Scientist: The target is a DUF2750 domain-containing protein: MTNKNDVIAQSDPQSRYLFFMQSAVDHQEIWILNDSDGCVMFNTDDEDCVPVWPSQEHAQAWAVDEWQDCEAKSIELKVWLERWTRGLEGDELAVVVFPNIEQEGYVMDPEELDAALRKKMNKQQSR

The starting binder is a nanobody: QVQLVESGGGLVQPGRSLRLSCAASGYDGPFFYMAWYRQAPGKQRELVASIFLRGGTVYADSVKGRFTISRDNGKNTVYLQMNSLKPEDTAVYYCNVGFDTYWGQGTQVTVSS

In silico complex, binder last:
């Protein structure tokens, strides 16, 4: 049985980050996981983080074991930039980009992710 | 079954204050995201303010410095303190929790000059 559909999800953190950035701008959305208590968060290296994914399928694939009852939810990219960046800053939360089951993704401050997304959008705004 | 109970709306003169409240029931933990929206006649619903689980806030430019959103996680309640009210603040104000998942029925705020 091949795992062809999981190629990017099983790649290194930098490749997942680049894929996430392209996907978020192409599709104008960012995916999170919700549970009955709201947005999924977890702690890593003394920092509380919100995980984000490029698609419903990638987010839902991470939702195993203790997270199995979570549902992927899309956030429009405009809404992320207008609300989530500042909200997460104010909550002192970081963002972990496209974690998979075996490896965490890049951990970024919300303002770092925001700046990177805007830069990516500007390079594509010629049309 | 989540239920939202809004209160605090009314008719006031310009320059006065109102405090809106929205209590959520049927949900055991605090919501990660709570917000107030408003909709004036003939206009689209717009975000007024939002507040994240630990107190991070976002305001519409039109209300910065005049409105304050706050929350009491023990009561699962979100508040909107509206100071220096203007006629353009006239609208139905809606409570939103769970990021567009649950909405209140709205409370009317009318600022009459």
């Amino acid at each position: 049985m091949t795992n062809k559909n999981d190629v990017i999800a099983q790649s290194d953190p930098q490749s997942r980050y680049l894929f996430f950035m392209q996907s978020a701008v192409d599709h104008q959305e960012i995916w999170i996981l919700n549970d009955s208590d709201g947005c999924v968060m977890f702690n890593t290296d003394d920092e509380d983080c919100v995980p984000v994914w490029p698609s419903q399928e990638h987010a839902q694939a991470w939702a195993v074991d203790e997270w199995q009852d979570c549902e992927a939810k899309s956030i429009e990219l405009k809404v992320w930039l207008e609300r989530w960046t500042r909200g997460l800053e104010g909550d002192e939360l970081a963002v972990v980009v496209f974690p998979n089951i075996e490896q965490e993704g890049y951990v970024m401050d919300p303002e770092e992710l925001d700046a990177a997304l805007r830069k990516k959008m500007n390079k594509q705004q010629s049309r | 079954q989540v239920q939202l109970v809004e209160s605090g709306g009314g008719l006031v003169q310009p320059g006065r204050s109102l405090r809106l409240s929205c209590a959520a029931s049927g949900y055991d933990g605090p919501f990660f995201y709570m917000a107030w929206y408003r909709q004036a006649p003939g206009k689209q619903r717009e975000l007024v303010a939002s507040i994240f689980l630990r107190g991070g806030t976002v305001y519409a430019d039109s209300v910065k410095g005049r409105f304050t959103i706050s929350r009491d996680n023990g009561k699962n309640t979100v508040y909107l303190q509206m100071n220096s009210l203007k006629p353009e603040d006239t609208a139905v104000y809606y409570c939103n929790v769970g990021f567009d998942t649950y909405w209140g029925q709205g409370t009317q705020v009318t600022v009459s000059s």

Where do they meet?

Colleague: Numbering sequentially along each chain, without an antibody scheme, binder Phe32 in CDR1, Phe52 in CDR2 and Phe99 in CDR3 gather around target Trp84. Binder Tyr33 and Tyr37 hydrogen-bond to Arg83 on the same target helix, and the CDR2 backbone holds target Asp91. All structures and binding effects here are computed predictions, not measurements.

Scientist: So if I introduce p.Phe32Met into the binder, does binding go down?

Colleague: Yes, predicted binding drops. The ring lies against target Gly38, Cys39, Met41, Trp84 and Leu93. Flexible methionine may fill that space less well here, but the variant has no reliable pose to check.

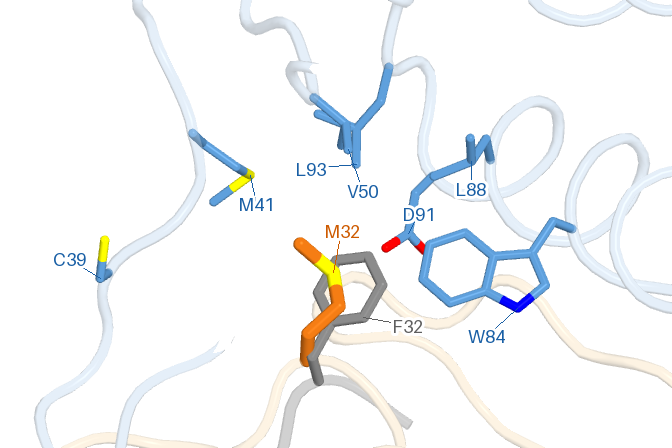
Binder p.Phe32Met, old side chain gray and new orange, with target Cys39, Met41, Trp84 and Leu93 in blue. Throughout, dashed lines are the polar contacts of just the one model drawn; a bond that most other predictions lack is treated as absent in the text.

Scientist: Consider p.Val58Glu. Does it raise, lower or preserve binding?

Colleague: It lowers predicted binding. This CDR2 valine rests against target Arg83. Glutamate could pair with arginine, but no dependable pose emerges; perhaps the nonpolar contact is more useful.

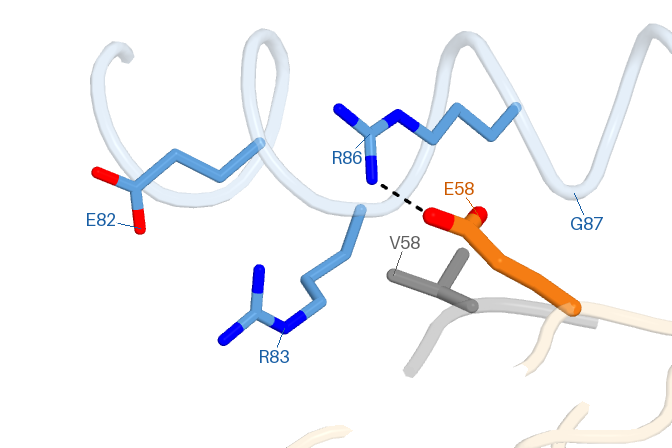
Binder p.Val58Glu with target Glu82, Arg83 and Arg86.

Scientist: Does p.Gly55Asn weaken or strengthen the grip?

Colleague: It strengthens the modelled grip and becomes the baseline. Either residue at this CDR2 position hydrogen-bonds to target Asp91 through its backbone, so the contacts don't explain the gain.

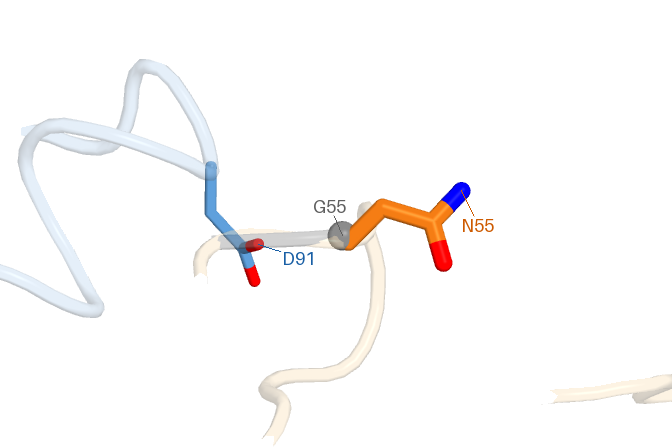
Binder p.Gly55Asn with target Asp91.

Scientist: Tell me whether p.Phe32Leu gains or loses affinity.

Colleague: It loses much predicted affinity. Leucine is hydrophobic too, but may not reproduce the ring's fit against target Gly38, Cys39, Trp84 and Leu93. Its placement is uncertain.

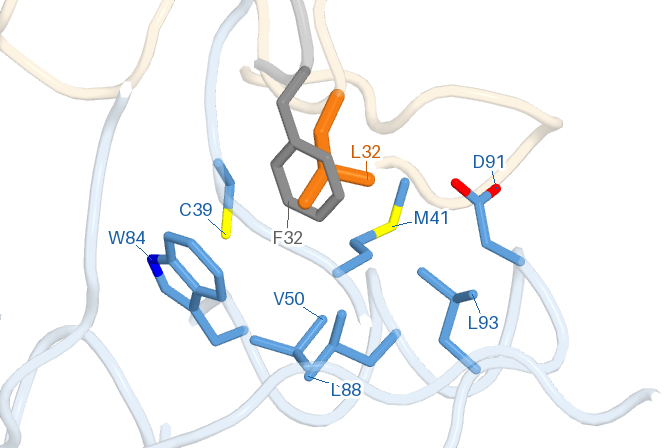
Binder p.Phe32Leu with target Cys39, Trp84 and Leu93.

Scientist: I only have budget for improvements. Does p.Phe99Ser qualify?

Colleague: It doesn't; computed binding falls sharply. In this baseline, the CDR3 ring covers target Lys73, Ile75 and Val79. Small, polar serine presumably gives up that packing, though its pose is unresolved.

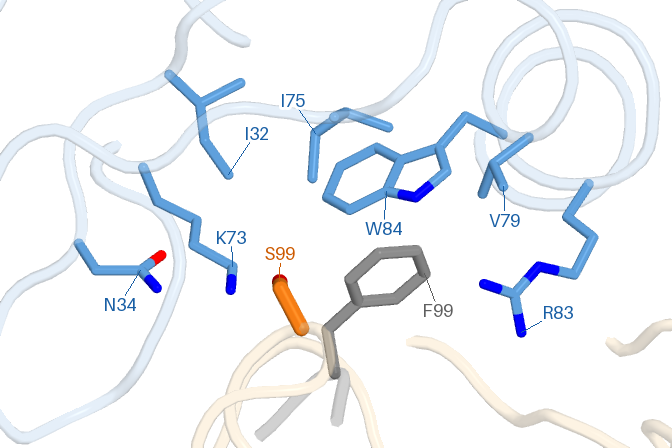
Binder p.Phe99Ser with target Lys73, Ile75 and Val79.

Scientist: If I introduce p.Gly56Asp, does binding go down?

Colleague: Yes, steeply in the prediction, leaving no trustworthy pose. This CDR2 glycine's backbone bonds to target Asp91, so the mutation may crowd the loop and bring two negative charges together.

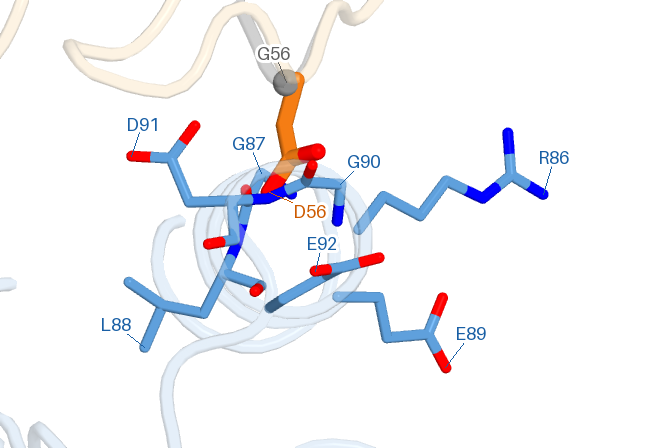
Binder p.Gly56Asp laid onto the earlier design's pose, with target Gly87, Gly90 and Asp91.

Scientist: Consider p.Phe32Tyr. What happens to binding?

Colleague: It is predicted to fall heavily. Tyrosine adds a hydroxyl, which may be hard to accommodate where phenylalanine meets target Cys39, Trp84 and Leu93. There is no firm pose to confirm that.

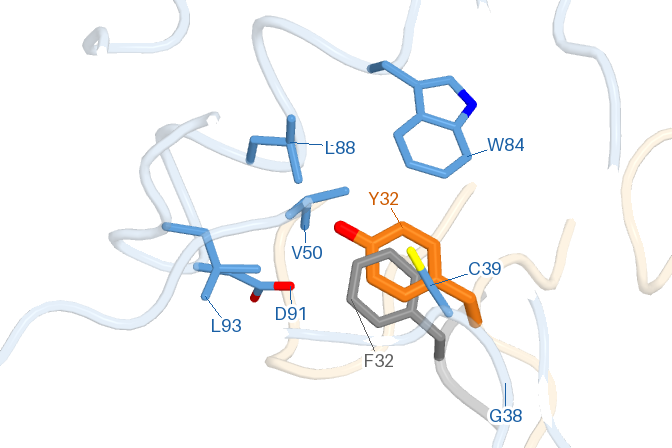
Binder p.Phe32Tyr with target Gly38, Cys39, Trp84 and Leu93.

Scientist: With binder Asn55 in place, does p.Phe32Met weaken or strengthen the grip?

Colleague: It greatly weakens the expected grip, again without a settled pose. The CDR2 change apparently cannot offset removing the ring from target Gly38, Cys39, Trp84 and Leu93.

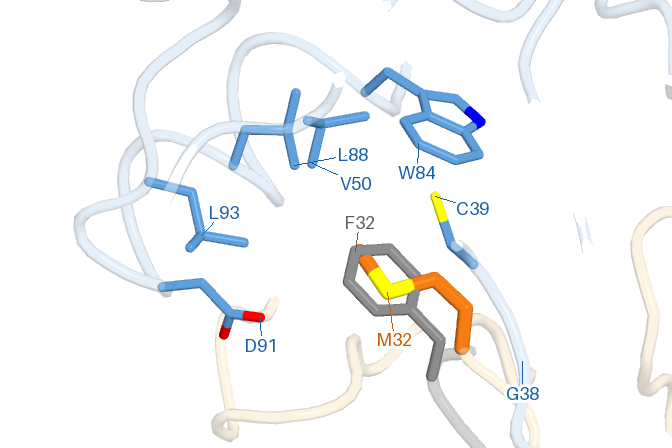
Binder p.Phe32Met with target Gly38, Cys39, Trp84 and Leu93.

Scientist: Tell me whether p.Tyr33Glu gains or loses affinity.

Colleague: It gains a great deal of predicted affinity and joins Asn55 in the baseline. At this CDR1 position, a hydrogen bond to target Arg83 becomes a salt bridge, and the glutamate also touches target Trp84. Charge pairing plausibly drives the gain. Packing shifts elsewhere too: binder Pro30, Leu47 and Phe52 pick up target Asp37, Glu82 and Arg83, respectively, while binder Val58 leaves target Arg83 and binder Phe99 leaves target Val79.

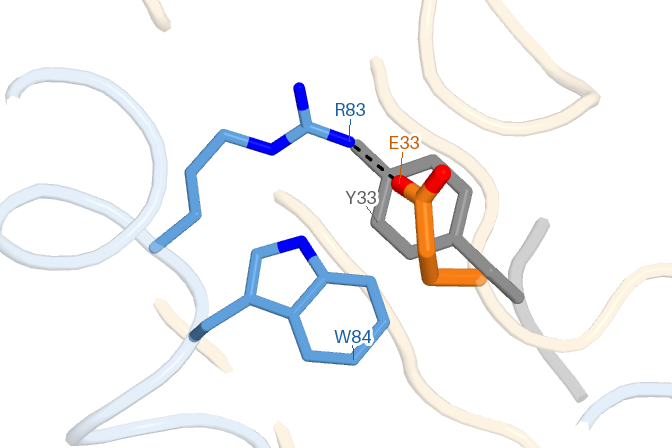
Binder p.Tyr33Glu with target Arg83 and Trp84.

Scientist: My budget covers only better binders. Does p.Pro30Ser/p.Phe32Met/p.Gly98Asp qualify?

Colleague: It doesn't; modelled binding drops substantially. In CDR1, Ser30 replaces proline's packing against target Asp37 with a hydrogen bond between backbones. Binder Met32 keeps target Cys39 and Trp84 but loses Gly38, Leu88 and Leu93. In CDR3, Asp98 only grazes target Asn34, where glycine had no stable contact. This step cannot apportion the loss among the three.

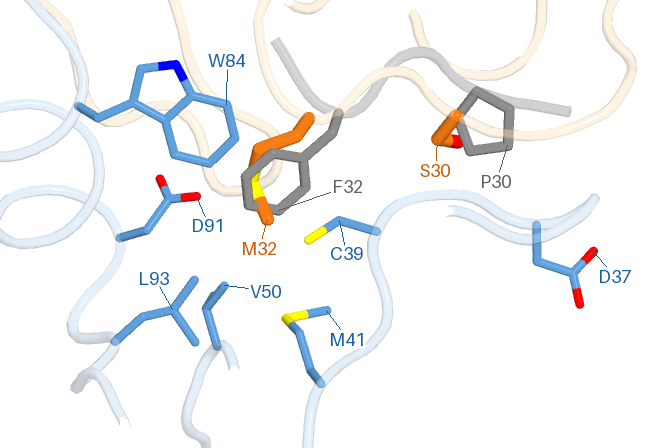
Binder p.Pro30Ser/p.Phe32Met with target Asp37, Cys39 and Trp84.

Scientist: If I introduce p.Phe99Ser on this baseline, does binding go down?

Colleague: Yes, predicted binding drops a long way. The ring's packing against target Ile32, Asn34, Lys73 and Trp84 gives way to faint contacts with Lys73, Ile75 and Trp84. Binder Pro30 also leaves target Asp37. A new hydrogen bond from binder Thr101 to target Lys73 seems insufficient compensation.

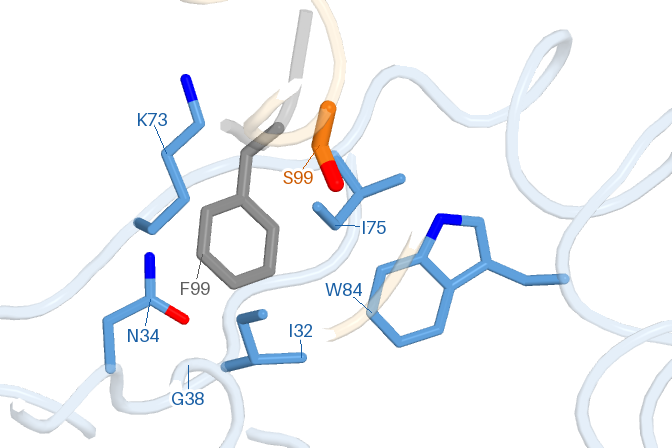
Binder p.Phe99Ser with target Ile32, Asn34, Lys73 and Trp84.

Scientist: Consider p.Phe32Met alone, now that the binder has Glu33. Does binding rise, fall or hold?

Colleague: Computed binding falls markedly. Methionine reaches target Cys39, Met41 and Trp84 but loses Gly38, Leu88 and Leu93. The disturbance appears to spread: binder Leu53 loses its backbone bond to target Asp91, and binder Phe99 leaves target Ile32 and Trp84.

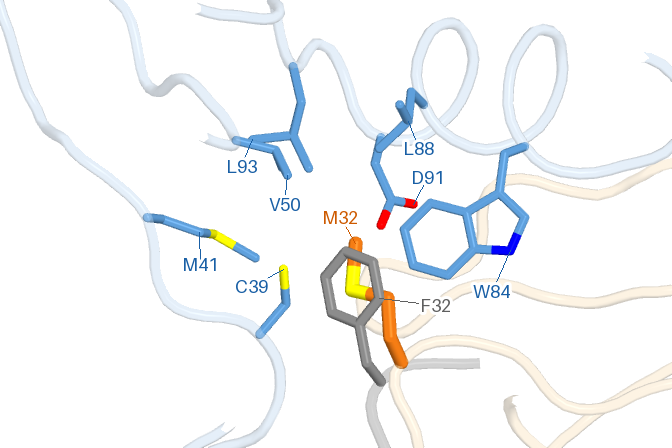
Binder p.Phe32Met with target Cys39, Met41, Trp84 and Leu88.

Scientist: Does p.Gly29Thr weaken or strengthen the grip?

Colleague: It weakens the predicted grip considerably. Threonine presses against target Ser36, which glycine only brushes, while binder Phe32 loses target Gly38. The branched side chain may distort CDR1.

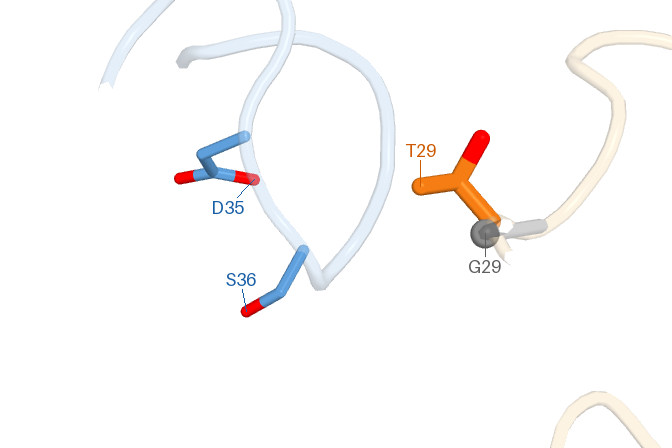
Binder p.Gly29Thr, with the old binder laid onto the new pose, beside target Asp35 and Ser36.

Scientist: Tell me whether p.Pro30Lys/p.Glu33Tyr/p.Phe99Tyr gains or loses affinity.

Colleague: It loses a lot of expected affinity. Binder Lys30 scarcely reaches proline's partner, target Asp37. Binder Tyr99 keeps target Lys73 and Trp84 but trades Ile32 and Asn34 for Ile75 and Val79. Binder Tyr33 returns to a hydrogen bond with target Arg83, and binder Asp100 also loses its salt bridge to that arginine. Losing both bridges could matter, but no mutation is isolated.

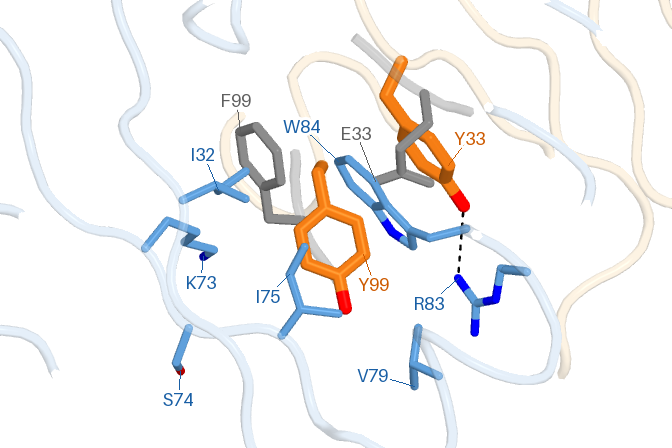
Binder p.Glu33Tyr/p.Phe99Tyr with target Lys73, Ile75, Arg83 and Trp84.

Scientist: I can only fund improved binding. Does p.Asp100Lys qualify?

Colleague: No, predicted binding plunges, and the pose is uncertain. The mutation replaces CDR3's salt bridge to target Arg83 with a positive charge that probably repels it.

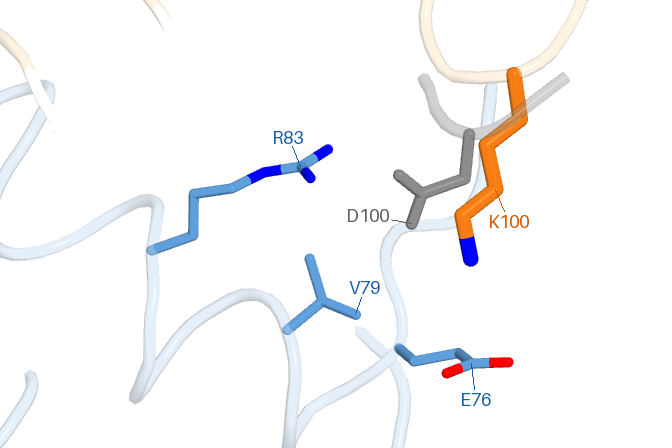
Binder p.Asp100Lys with target Glu76, Val79 and Arg83.

Scientist: So if I introduce p.Phe99Trp, does binding go down?

Colleague: Yes, modelled binding drops sharply. Tryptophan retains contact with target Ile32, Asn34, Lys73 and Trp84. However, target Arg83 loses its salt bridge with binder Asp100, while gaining packing from binder Tyr37. The larger ring may shift CDR3 enough to separate the charges.

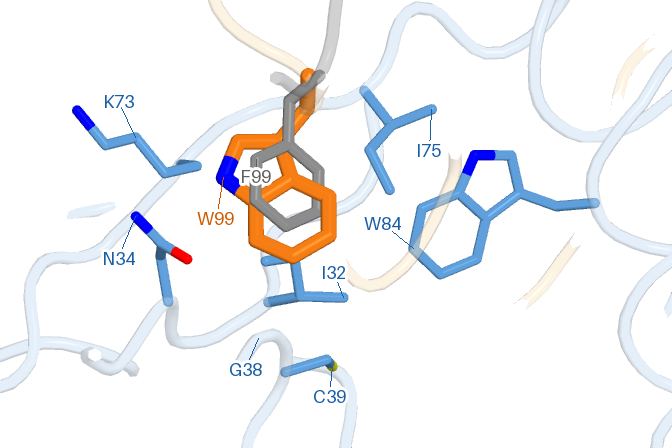
Binder p.Phe99Trp with target Ile32, Asn34, Lys73 and Trp84.

Scientist: Consider p.Tyr27Thr. Does it raise, lower or preserve binding?

Colleague: It lowers computed binding greatly. This CDR1 tyrosine just skims target Asn34, and threonine makes no lasting contact. Binder Glu33 also loses its packing against target Trp84, but these small changes don't fully explain so large a drop.

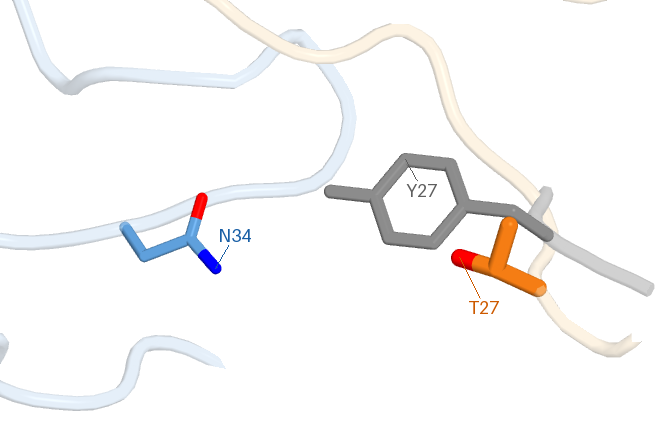
Binder p.Tyr27Thr with target Asn34.

Scientist: Does p.Pro30Ser/p.Phe32Met/p.Phe99Ser weaken or strengthen the grip?

Colleague: It strengthens the predicted grip and becomes the baseline. Binder Ser30 exchanges packing for a backbone-to-backbone bond with target Asp37, and binder Gly29 gains another with target Ser36. Binder Met32 keeps only target Cys39 and Trp84. Binder Ser99 trades the ring's packing for a hydrogen bond to target Trp84, and binder Thr101 bonds to target Lys73.

Alone on the same baseline, p.Phe32Met and p.Phe99Ser each bring large predicted losses. Together, the three mutations may let both loops settle into an arrangement with more hydrogen bonds, so the credit belongs to the combination.

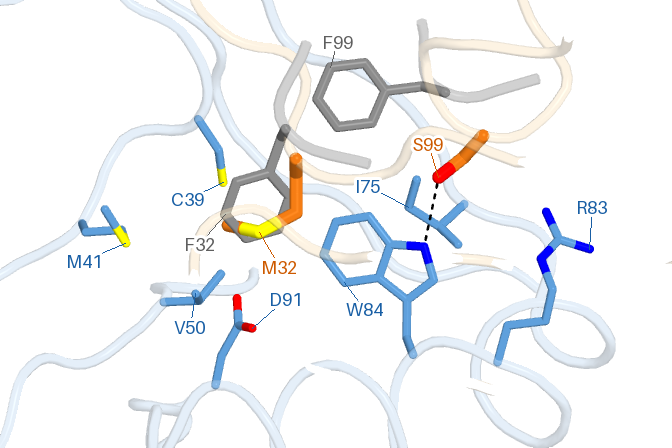
Binder p.Phe32Met/p.Phe99Ser with target Cys39, Ile75 and Trp84.

Scientist: Which design is best overall?

Colleague: The one carrying p.Pro30Ser/p.Phe32Met/p.Tyr33Glu/p.Gly55Asn/p.Phe99Ser, with a confidently modelled interface and far better predicted binding than the start: QVQLVESGGGLVQPGRSLRLSCAASGYDGSFMEMAWYRQAPGKQRELVASIFLRNGTVYADSVKGRFTISRDNGKNTVYLQMNSLKPEDTAVYYCNVGSDTYWGQGTQVTVSS

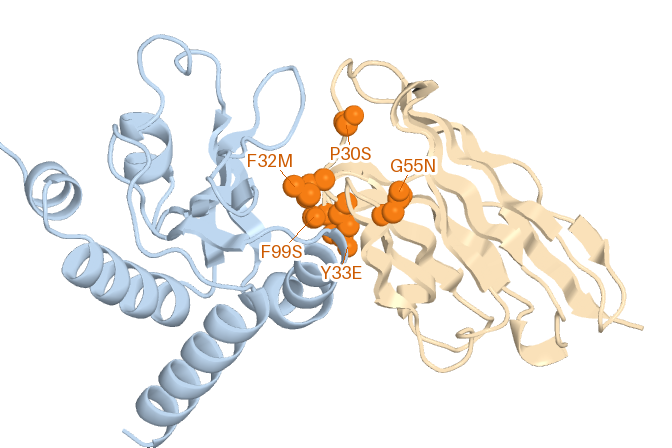
The final complex, target pale blue and binder pale orange, with side chains that differ from the start as orange spheres.

Scientist: What does this target want from a binder?

Colleague: The predictions favor acidic side chains at binder positions 33 and 100, both paired with target Arg83, which binder Tyr37, Leu47 and Val58 also contact. In CDR2, they favor retaining aromatic Phe52 against the target helix, binder Arg54 paired with target Asp48, and the backbone of binder residues 53 to 56 around target Asp91, with asparagine at 55 and glycine at 56.

Around target Trp84, they support phenylalanines at binder positions 32 and 99 or, better, Ser30, Met32 and Ser99 together, with CDR1 bonded to the backbone of target Ser36 and Asp37. In the binder, they argue against replacing either ring alone, lysine at 100, aspartate at 56, glutamate at 58, and threonine at 27 or 29.